# Substitutions in a minibinder designed against *Ophiocordyceps australis* lysozyme

Target (the lysozyme, or possibly one domain of it): MGTCAVLRRVLMSSFLSRLVAQDCIATATGSGVTINANEYGAIVSWAFNVGCPAARSSTLIRRLNRDESPQTVISEELPKWNKGNGKVLPGLVRRRRAEVELAEKPTSDPGLPAAGC

Starting binder (94 residues): DDDDDDAYIFLILQFFEMMQKIFDKLEDVVENMSDEEMIELFERLEKKQEEVKKAYNEVMDGDDGAPSEEMIEEFNKAMEEFLKEAEEMAKEAS

Predicted structure:
């Protein structure tokens, strides 16, 4: 009875992914993607900032889905998301750095795949 | 310097945890709603989420280095109001 991930395929799950960045990232990544809690928190913070549609179509997510190392993907892709209205914004530069620093902190706590599946 | 980074990391983790609570409550509520009730609920919550987004972005995107205690308080208040709104709507739906 493989029900947890499948139940979330209901039409209404698309609404949840727009409201909750955790659901956005969990549904955008394939079942083989494994990241720890700090990596997941960093990606979630980024996705909430840029919006789920942009996050789901990002090179960051595509590289995770190709089984590239999460540390490499996060450290290389997050810093690219530092612009508003075509200009680099210092606040976004700092925000991306803090998100990368969170991801780089080691933890044994899991992030994805979500517990219960 | 390390203290400033720790403050931002703490805020990211607080945000993550609060959003997880909201997700859990919404998942329960939506199981028993019609599609039309669901759409109305999400539209109301999206408007409320804009307040949270502004508060979080002001804390995280600010130009003045570490966030002030006042900015952190406003962020926490916005998050609590969002959670409270979701809880109230869950009661109305049941």
């Amino acid at each position: 009875m493989g029900t947890c991930a499948v139940l979330r395929r209901v039409l209404m799950s698309s609404f949840l992914s727009r409201l909750v960045a955790q659901d956005c990232i969990a549904t955008a990544t394939g079942s083989g993607v494994t990241i720890n809690a700090n990596e997941y928190g960093a990606i979630v913070s980024w996705a909430f900032n840029v919006g789920c549609p942009a996050a789901r179509s990002s090179t960051l997510i595509r590289r995770l889905n190709r089984d590239e190392s999460p540390q490499t993907v996060i450290s290389e892709e997050l810093p690219k998301w530092n612009k508003g209205n075509g200009k680099v914004l210092p606040g976004l530069v700092r925000r991306r750095r803090a998100e990368v620093e969170l991801a780089e902190k080691p933890t044994s706590d899991p992030g994805l795949p979500a517990a219960g599946c | 310097d390390d203290d400033d980074d720790d403050a931002y990391i703490f805020l990211i983790l607080q945000f993550f945890e609060m959003m997880q609570k909201i997700f859990d409550k919404l998942e329960d509520v939506v199981e028993n709603m019609s599609d039309e009730e669901m759409i109305e609920l999400f539209e109301r919550l999206e408007k409320k989420q804009e307040e949270v987004k502004k508060a979080y972005n002001e804390v995280m995107d600010g130009d003045d280095g570490a966030p002030s205690e006042e900015m952190i308080e406003e962020f926490n208040k916005a998050m609590e109001e969002f959670l409270k709104e979701a809880e109230e709507m869950a009661k109305e739906a049941s």

In the starting model, binder helices 1 and 2 lay across a mostly helical site. It included a hydrophobic stretch of the target (M12, F15, L16, L19, V20), a central region around Y40, V44 and F48, and a charged flank bearing R94, R95 and E101. Below, residues belong to the binder unless labelled as the target's.

All structures and effects were computed, with each outcome drawn from a comparison of predicted interfaces rather than from measurement. Each design was compared with the parent sequence, the best one up to that point.

## 1. M19→V + L26→Q

The predicted verdict on M19→V + L26→Q was a greatly impaired binder. In helix 1, M19 had rested on target V20 and L26 on target L16. Shortening one and making the other polar may have weakened this hydrophobic contact, but the variant could not be placed reliably. The starting sequence remained the parent.

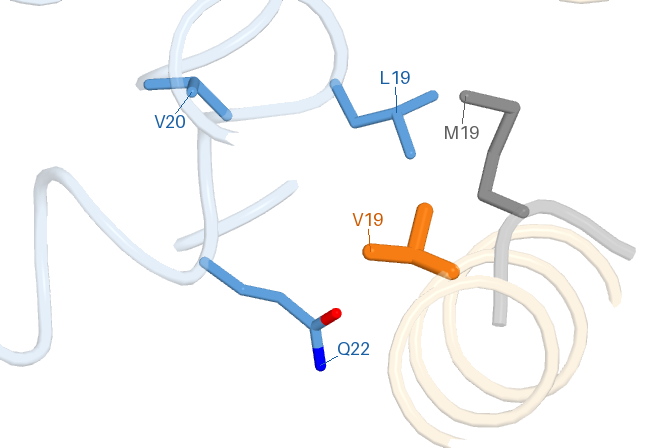
M19→V near target L19, V20 and Q22, with the old side chain gray, the new one orange and target residues blue. Dashes in these pictures mark polar contacts in a single prediction; some don't hold up in repeat predictions, and the text doesn't count them.

## 2. Y8→Q + F42→K

With Y8→Q + F42→K, predicted affinity fell. Y8 had lain against target R94 and hydrogen-bonded to it, while F42 in helix 2 had covered target F15, L16 and L19. Lysine probably suited that nonpolar patch poorly, although no dependable complex emerged. Neither substitution was kept.

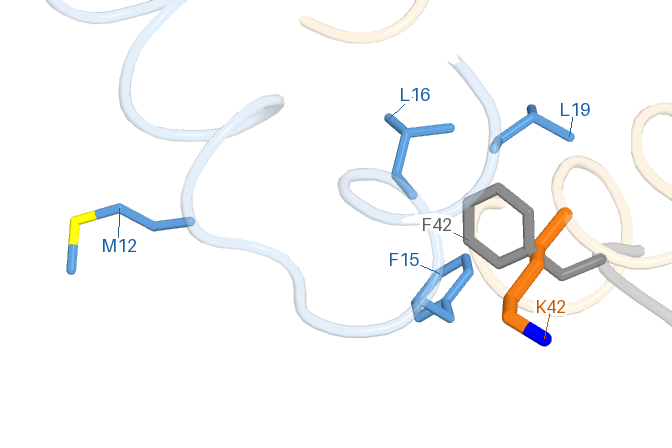
F42→K near target M12, F15, L16 and L19.

## 3. I9→R + D35→L

I9→R + D35→L was evaluated, and the computed call was unfavorable. I9 had touched target E101, L102 and K105, whereas D35 had no consistent partner. A charged arginine may have been a poor neighbor for target L102, but the binding mode was uncertain. The pair was dropped.

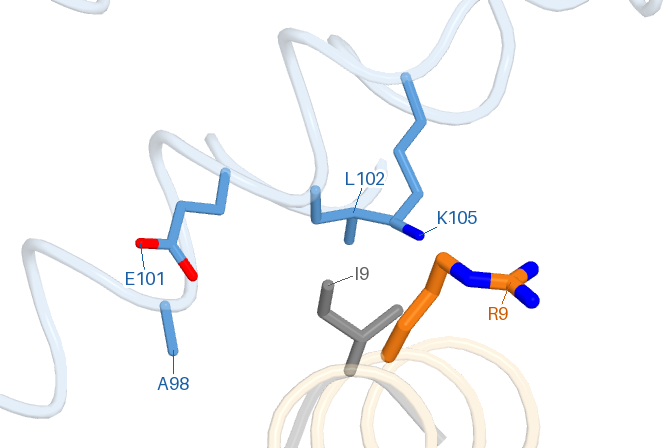
I9→R near target A98, E101, L102 and K105.

## 4. M19→Q + Q49→R

M19→Q + Q49→R appeared highly beneficial to predicted binding. Q19 kept the contact with target V20 and also reached target F48. R49 in helix 2 still lay against target L19 and F48, though without glutamine's hydrogen bond to the target L19 backbone. Elsewhere, M33 gained a backbone hydrogen bond and D35 a salt bridge, both with target R9, suggesting a better overall seating. This design became the parent sequence.

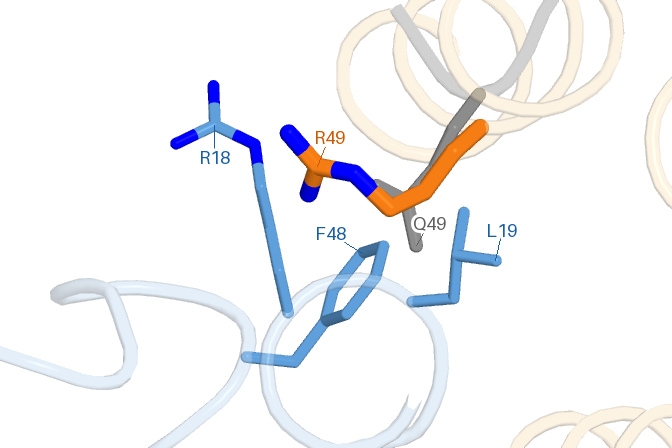
Q49→R near target R18, L19 and F48.

## 5. E46→W + M60→D

The modelled verdict on E46→W + M60→D was an impaired binder. W46 met target R18 and L19, where glutamate had only grazed the latter, and D60 added a salt bridge to methionine's contact with target R95. However, Y8 lost its hydrogen bond to target R94, and V30 left target L16. These losses may have outweighed the gains, and the parent stood.

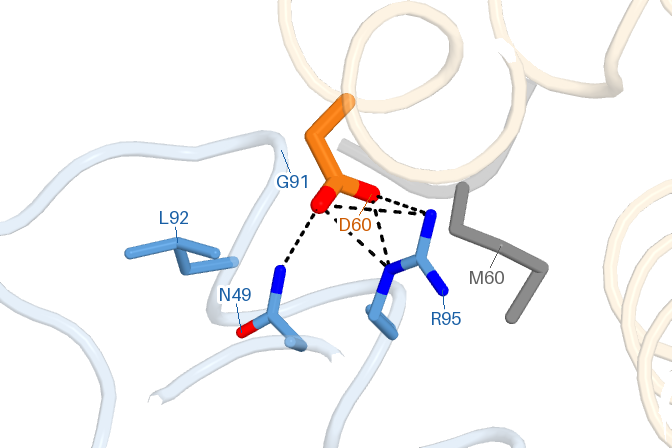
M60→D near target N49, G91, L92 and R95, with the old binder superposed on the new pose.

## 6. F15→L + F16→Y

With F15→L + F16→Y, expected affinity rose. L15 preserved the contact with target F48. Y16, like phenylalanine, sat among target Q22, Y40, G41 and V44, with a backbone hydrogen bond to target Q22. New hydrogen bonds joined Q19 and K53 to the backbone of target A21 and N49, respectively, so the benefit may have been indirect. Both substitutions were carried forward.

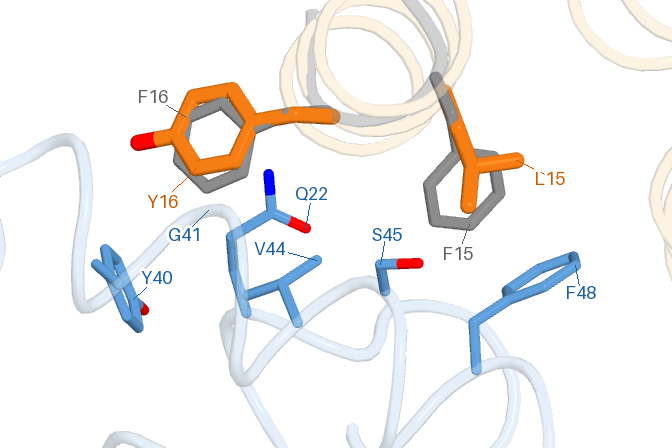
F15→L and F16→Y near target Q22, Y40, G41, V44, S45 and F48.

## 7. Y16→M + G62→E

For Y16→M + G62→E, the predicted call was strongly unfavorable. M16 retained tyrosine's partners, and E62, in the loop after helix 2, kept the backbone hydrogen bond to target R94. Contacts lapsed elsewhere, including that of Y56 with target R95. Methionine may have filled the site less well than a ring, or the loop may have needed glycine's flexibility. Both were discarded.

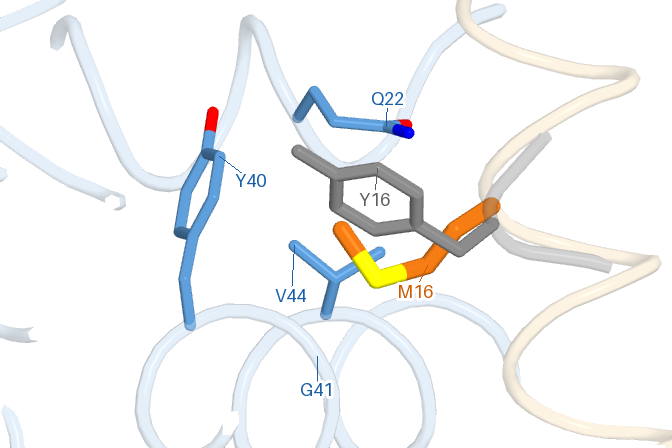
Y16→M near target Q22, Y40, G41 and V44.

## 8. N57→H + D63→Y

N57→H + D63→Y appeared very detrimental to modelled binding. N57 had hydrogen-bonded to target N49 and R95, while loop residue D63 had only skirted target P90, G91 and R94. Bulkier rings may have crowded this polar region, but no trustworthy structure was available to show it. The parent was retained.

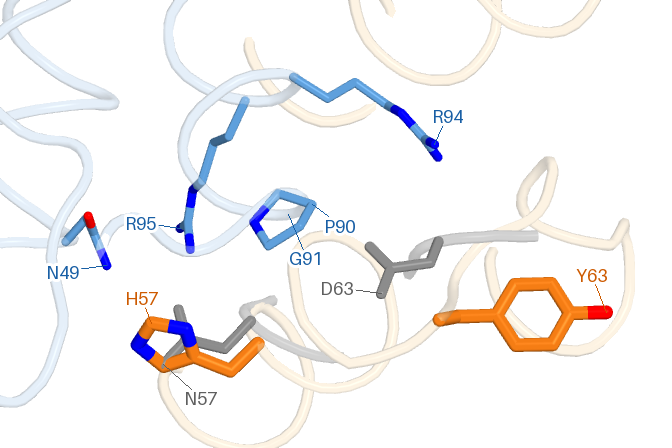
N57→H and D63→Y near target N49, P90, G91, R94 and R95, with the variant superposed on the earlier pose.

## 9. Y16→F + E27→Y

The computed verdict on Y16→F + E27→Y was a severely impaired binder. Y16 had occupied the site beside target Y40, and E27 had touched target G2. The variant found no reliable placement and was dropped. Phenylalanine had served at position 16 in earlier parents, which cast suspicion on Y27 without isolating it.

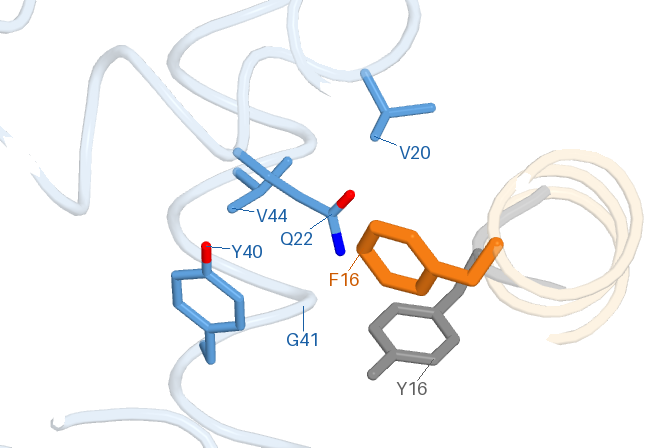
Y16→F near target V20, Q22, Y40, G41 and V44.

## 10. Y8→W + M38→V

With Y8→W + M38→V, predicted affinity fell sharply. Tryptophan lacked the hydroxyl that could bond with target R94, and valine was shorter than M38, which had spanned target L11, M12 and F15. The complex was too uncertain to show which mattered. Neither was adopted.

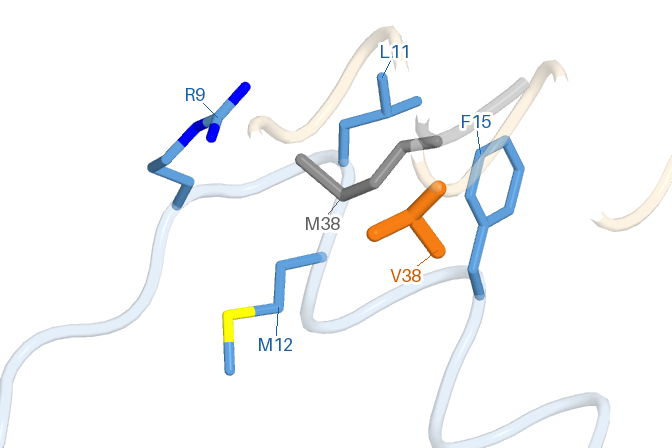
M38→V near target R9, L11, M12 and F15, with the variant superposed on the earlier pose.

## 11. F42→M + D61→K

The modelled call on F42→M + D61→K was strongly unfavorable. F42 had rested on target F15, R18 and L19, and D61 had formed a salt bridge with target R95. Losing the ring and facing arginine with a like charge were both plausible causes, though the pose was unresolved. The parent stayed.

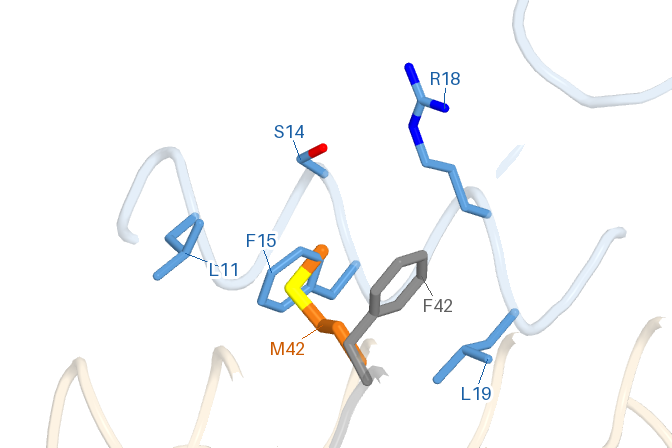
F42→M near target L11, S14, F15, R18 and L19, with the variant superposed on the earlier pose.

## 12. D5→L + Q20→K

D5→L + Q20→K appeared detrimental to predicted binding. Early in helix 1, leucine gave up a salt bridge with target R97 but removed a like charge near target E101, settling against both and target A98. K20, like glutamine, only brushed target Q22. F23, E27 and E31 lost contacts near the target's N-terminus, for no evident reason. The pair was not kept.

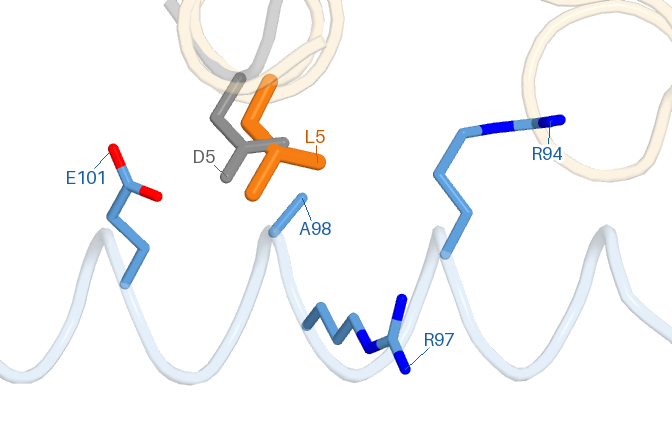
D5→L near target R94, R97, A98 and E101.

## 13. D5→L + N57→D

The predicted verdict on D5→L + N57→D was an improved binder. L5 lay against target A98 and E101. D57 kept the hydrogen bond to target N49 and turned the one with target R95 into a salt bridge. Since L5 had also featured in design 12, the difference presumably came from adding D57, omitting K20, or both. This design became the parent sequence.

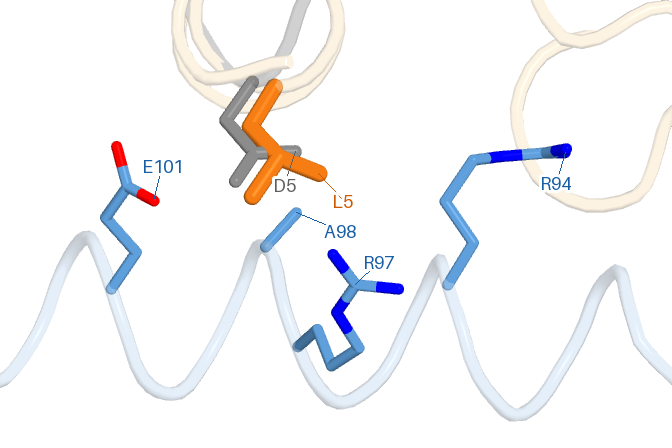
D5→L beside target R94, R97, A98 and E101.

## 14. E27→A + G62→T

With E27→A + G62→T, computed affinity fell. Position 27 stayed peripheral, and T62 preserved the backbone hydrogen bond to target R94, but F23 left target V20 and M38 left target L11. Both replacements of G62 had now accompanied a decline, consistent with a preference for glycine, though neither was tested alone. The parent was unchanged.

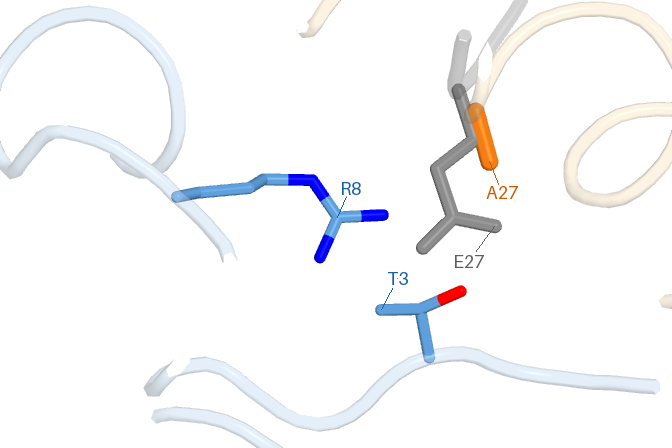
E27→A near target T3 and R8.

## 15. M38→G + F82→W

For M38→G + F82→W, the predicted call was neutral. Glycine surrendered most of methionine's contact with target L11, M12 and F15. In helix 3, W82 reached target F48, whereas phenylalanine had only grazed target L19. Either the effects offset each other or M38 contributed little. The parent was retained.

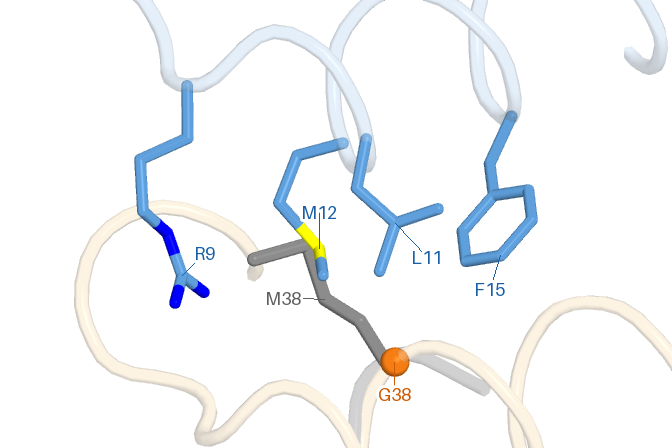
M38→G near target R9, L11, M12 and F15.

## 16. M33→Y + R49→I

M33→Y + R49→I appeared detrimental to expected binding. Loop residue Y33 kept the backbone hydrogen bond to target R9. I49 still touched target L19 and F48 but could not reproduce arginine's hydrogen bond to the target R18 backbone, a possible cause of the decline. Neither was carried forward.

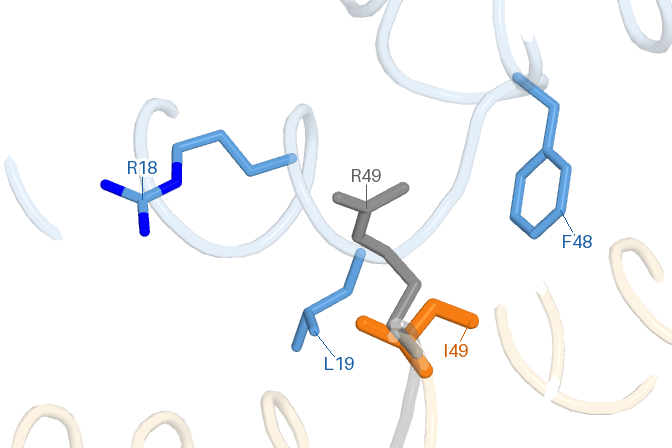
R49→I near target R18, L19 and F48.

## 17. Q19→T + D61→E

The computed verdict on Q19→T + D61→E was a roughly equivalent binder. T19 stayed on target F48 and hydrogen-bonded to target Q22 instead of the target A21 backbone. E61 kept the salt bridge with target R95 and also reached target G91 and L92. Each apparently preserved its predecessor's role, and the parent stood.

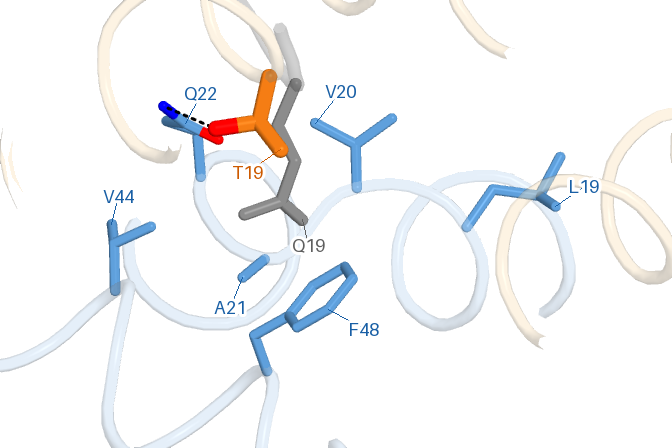
Q19→T near target L19, V20, A21, Q22, V44 and F48.

## 18. L45→W + F82→Y

With L45→W + F82→Y, modelled affinity fell steeply. W45 touched target L19 as leucine had, and Y82 remained marginal. I22 lost target V20 and V52 lost target F48, suggesting that the added bulk disturbed neighboring packing. Both were discarded.

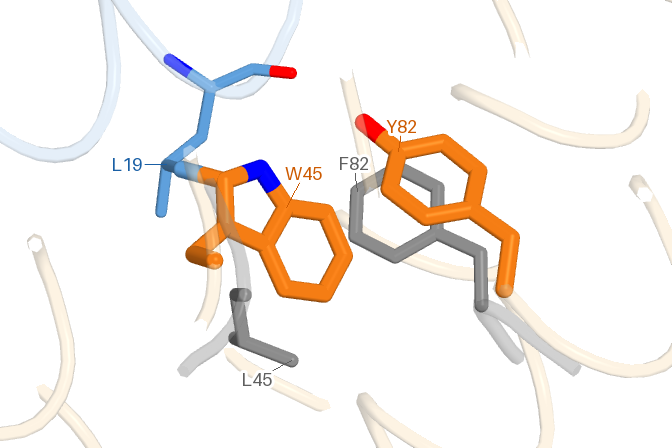
L45→W and F82→Y near target L19.

## 19. I9→A + I22→A

The predicted call on I9→A + I22→A was strongly unfavorable. Of isoleucine's partners, target A98, E101 and L102, A9 retained only the last, and A22 no longer reached target V20. Y8 and M60 also lost hydrogen bonds to target R94. The small side chains probably left helix 1 poorly supported, and the parent was kept.

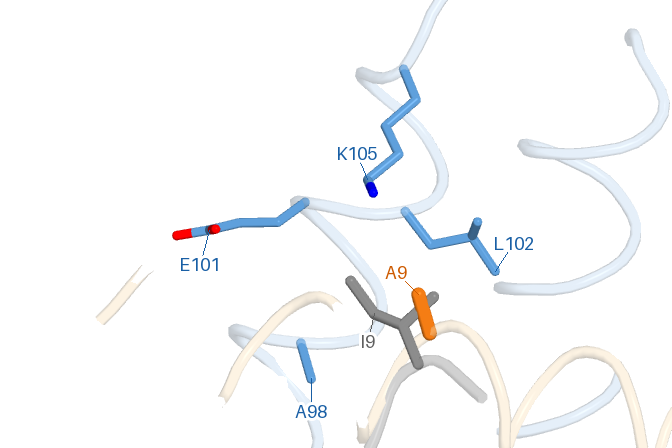
I9→A near target A98, E101, L102 and K105.

## The best design

Design 13 was the best overall, carrying D5→L + F15→L + F16→Y + M19→Q + Q49→R + N57→D. It had a confidently modelled interface and was predicted to bind far better than the starting sequence.

Final binder: DDDDLDAYIFLILQLYEMQQKIFDKLEDVVENMSDEEMIELFERLEKKREEVKKAYDEVMDGDDGAPSEEMIEEFNKAMEEFLKEAEEMAKEAS

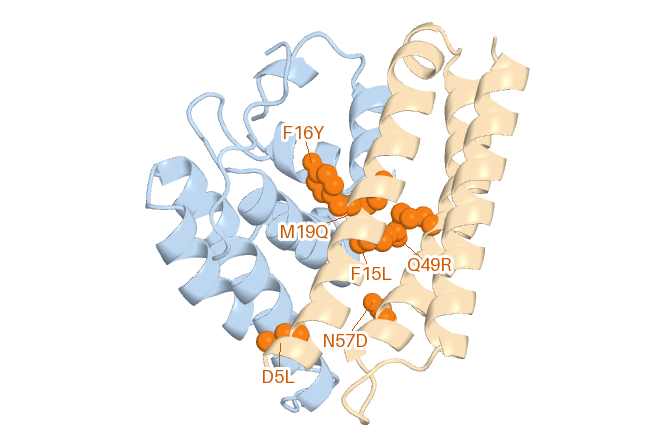
The final complex, with the target pale blue, the binder pale orange and side chains that differ from the start as orange spheres.

## What the predictions favored

Because substitutions came in pairs, these preferences were inferences. The predictions favored substantial hydrophobic side chains along the interface: I9 against target A98 and L102, I22 on target V20, and F42 and L45 around target L19. An aromatic residue at 16, tyrosine in the best design, suited the site beside target Y40 and V44.

Near target F48, they favored side chains that combined packing with hydrogen bonding, namely glutamine or threonine at 19 and arginine at 49. Target R95 was best served by acids at 57 and 61, and target R94 by tyrosine at 8 and glycine at 62.

The predictions argued against positive charge at 9, 42 or 61, shrinking both isoleucines at 9 and 22, and bulky rings at 45 or 57. Added local contacts were not enough when the rest of the interface loosened.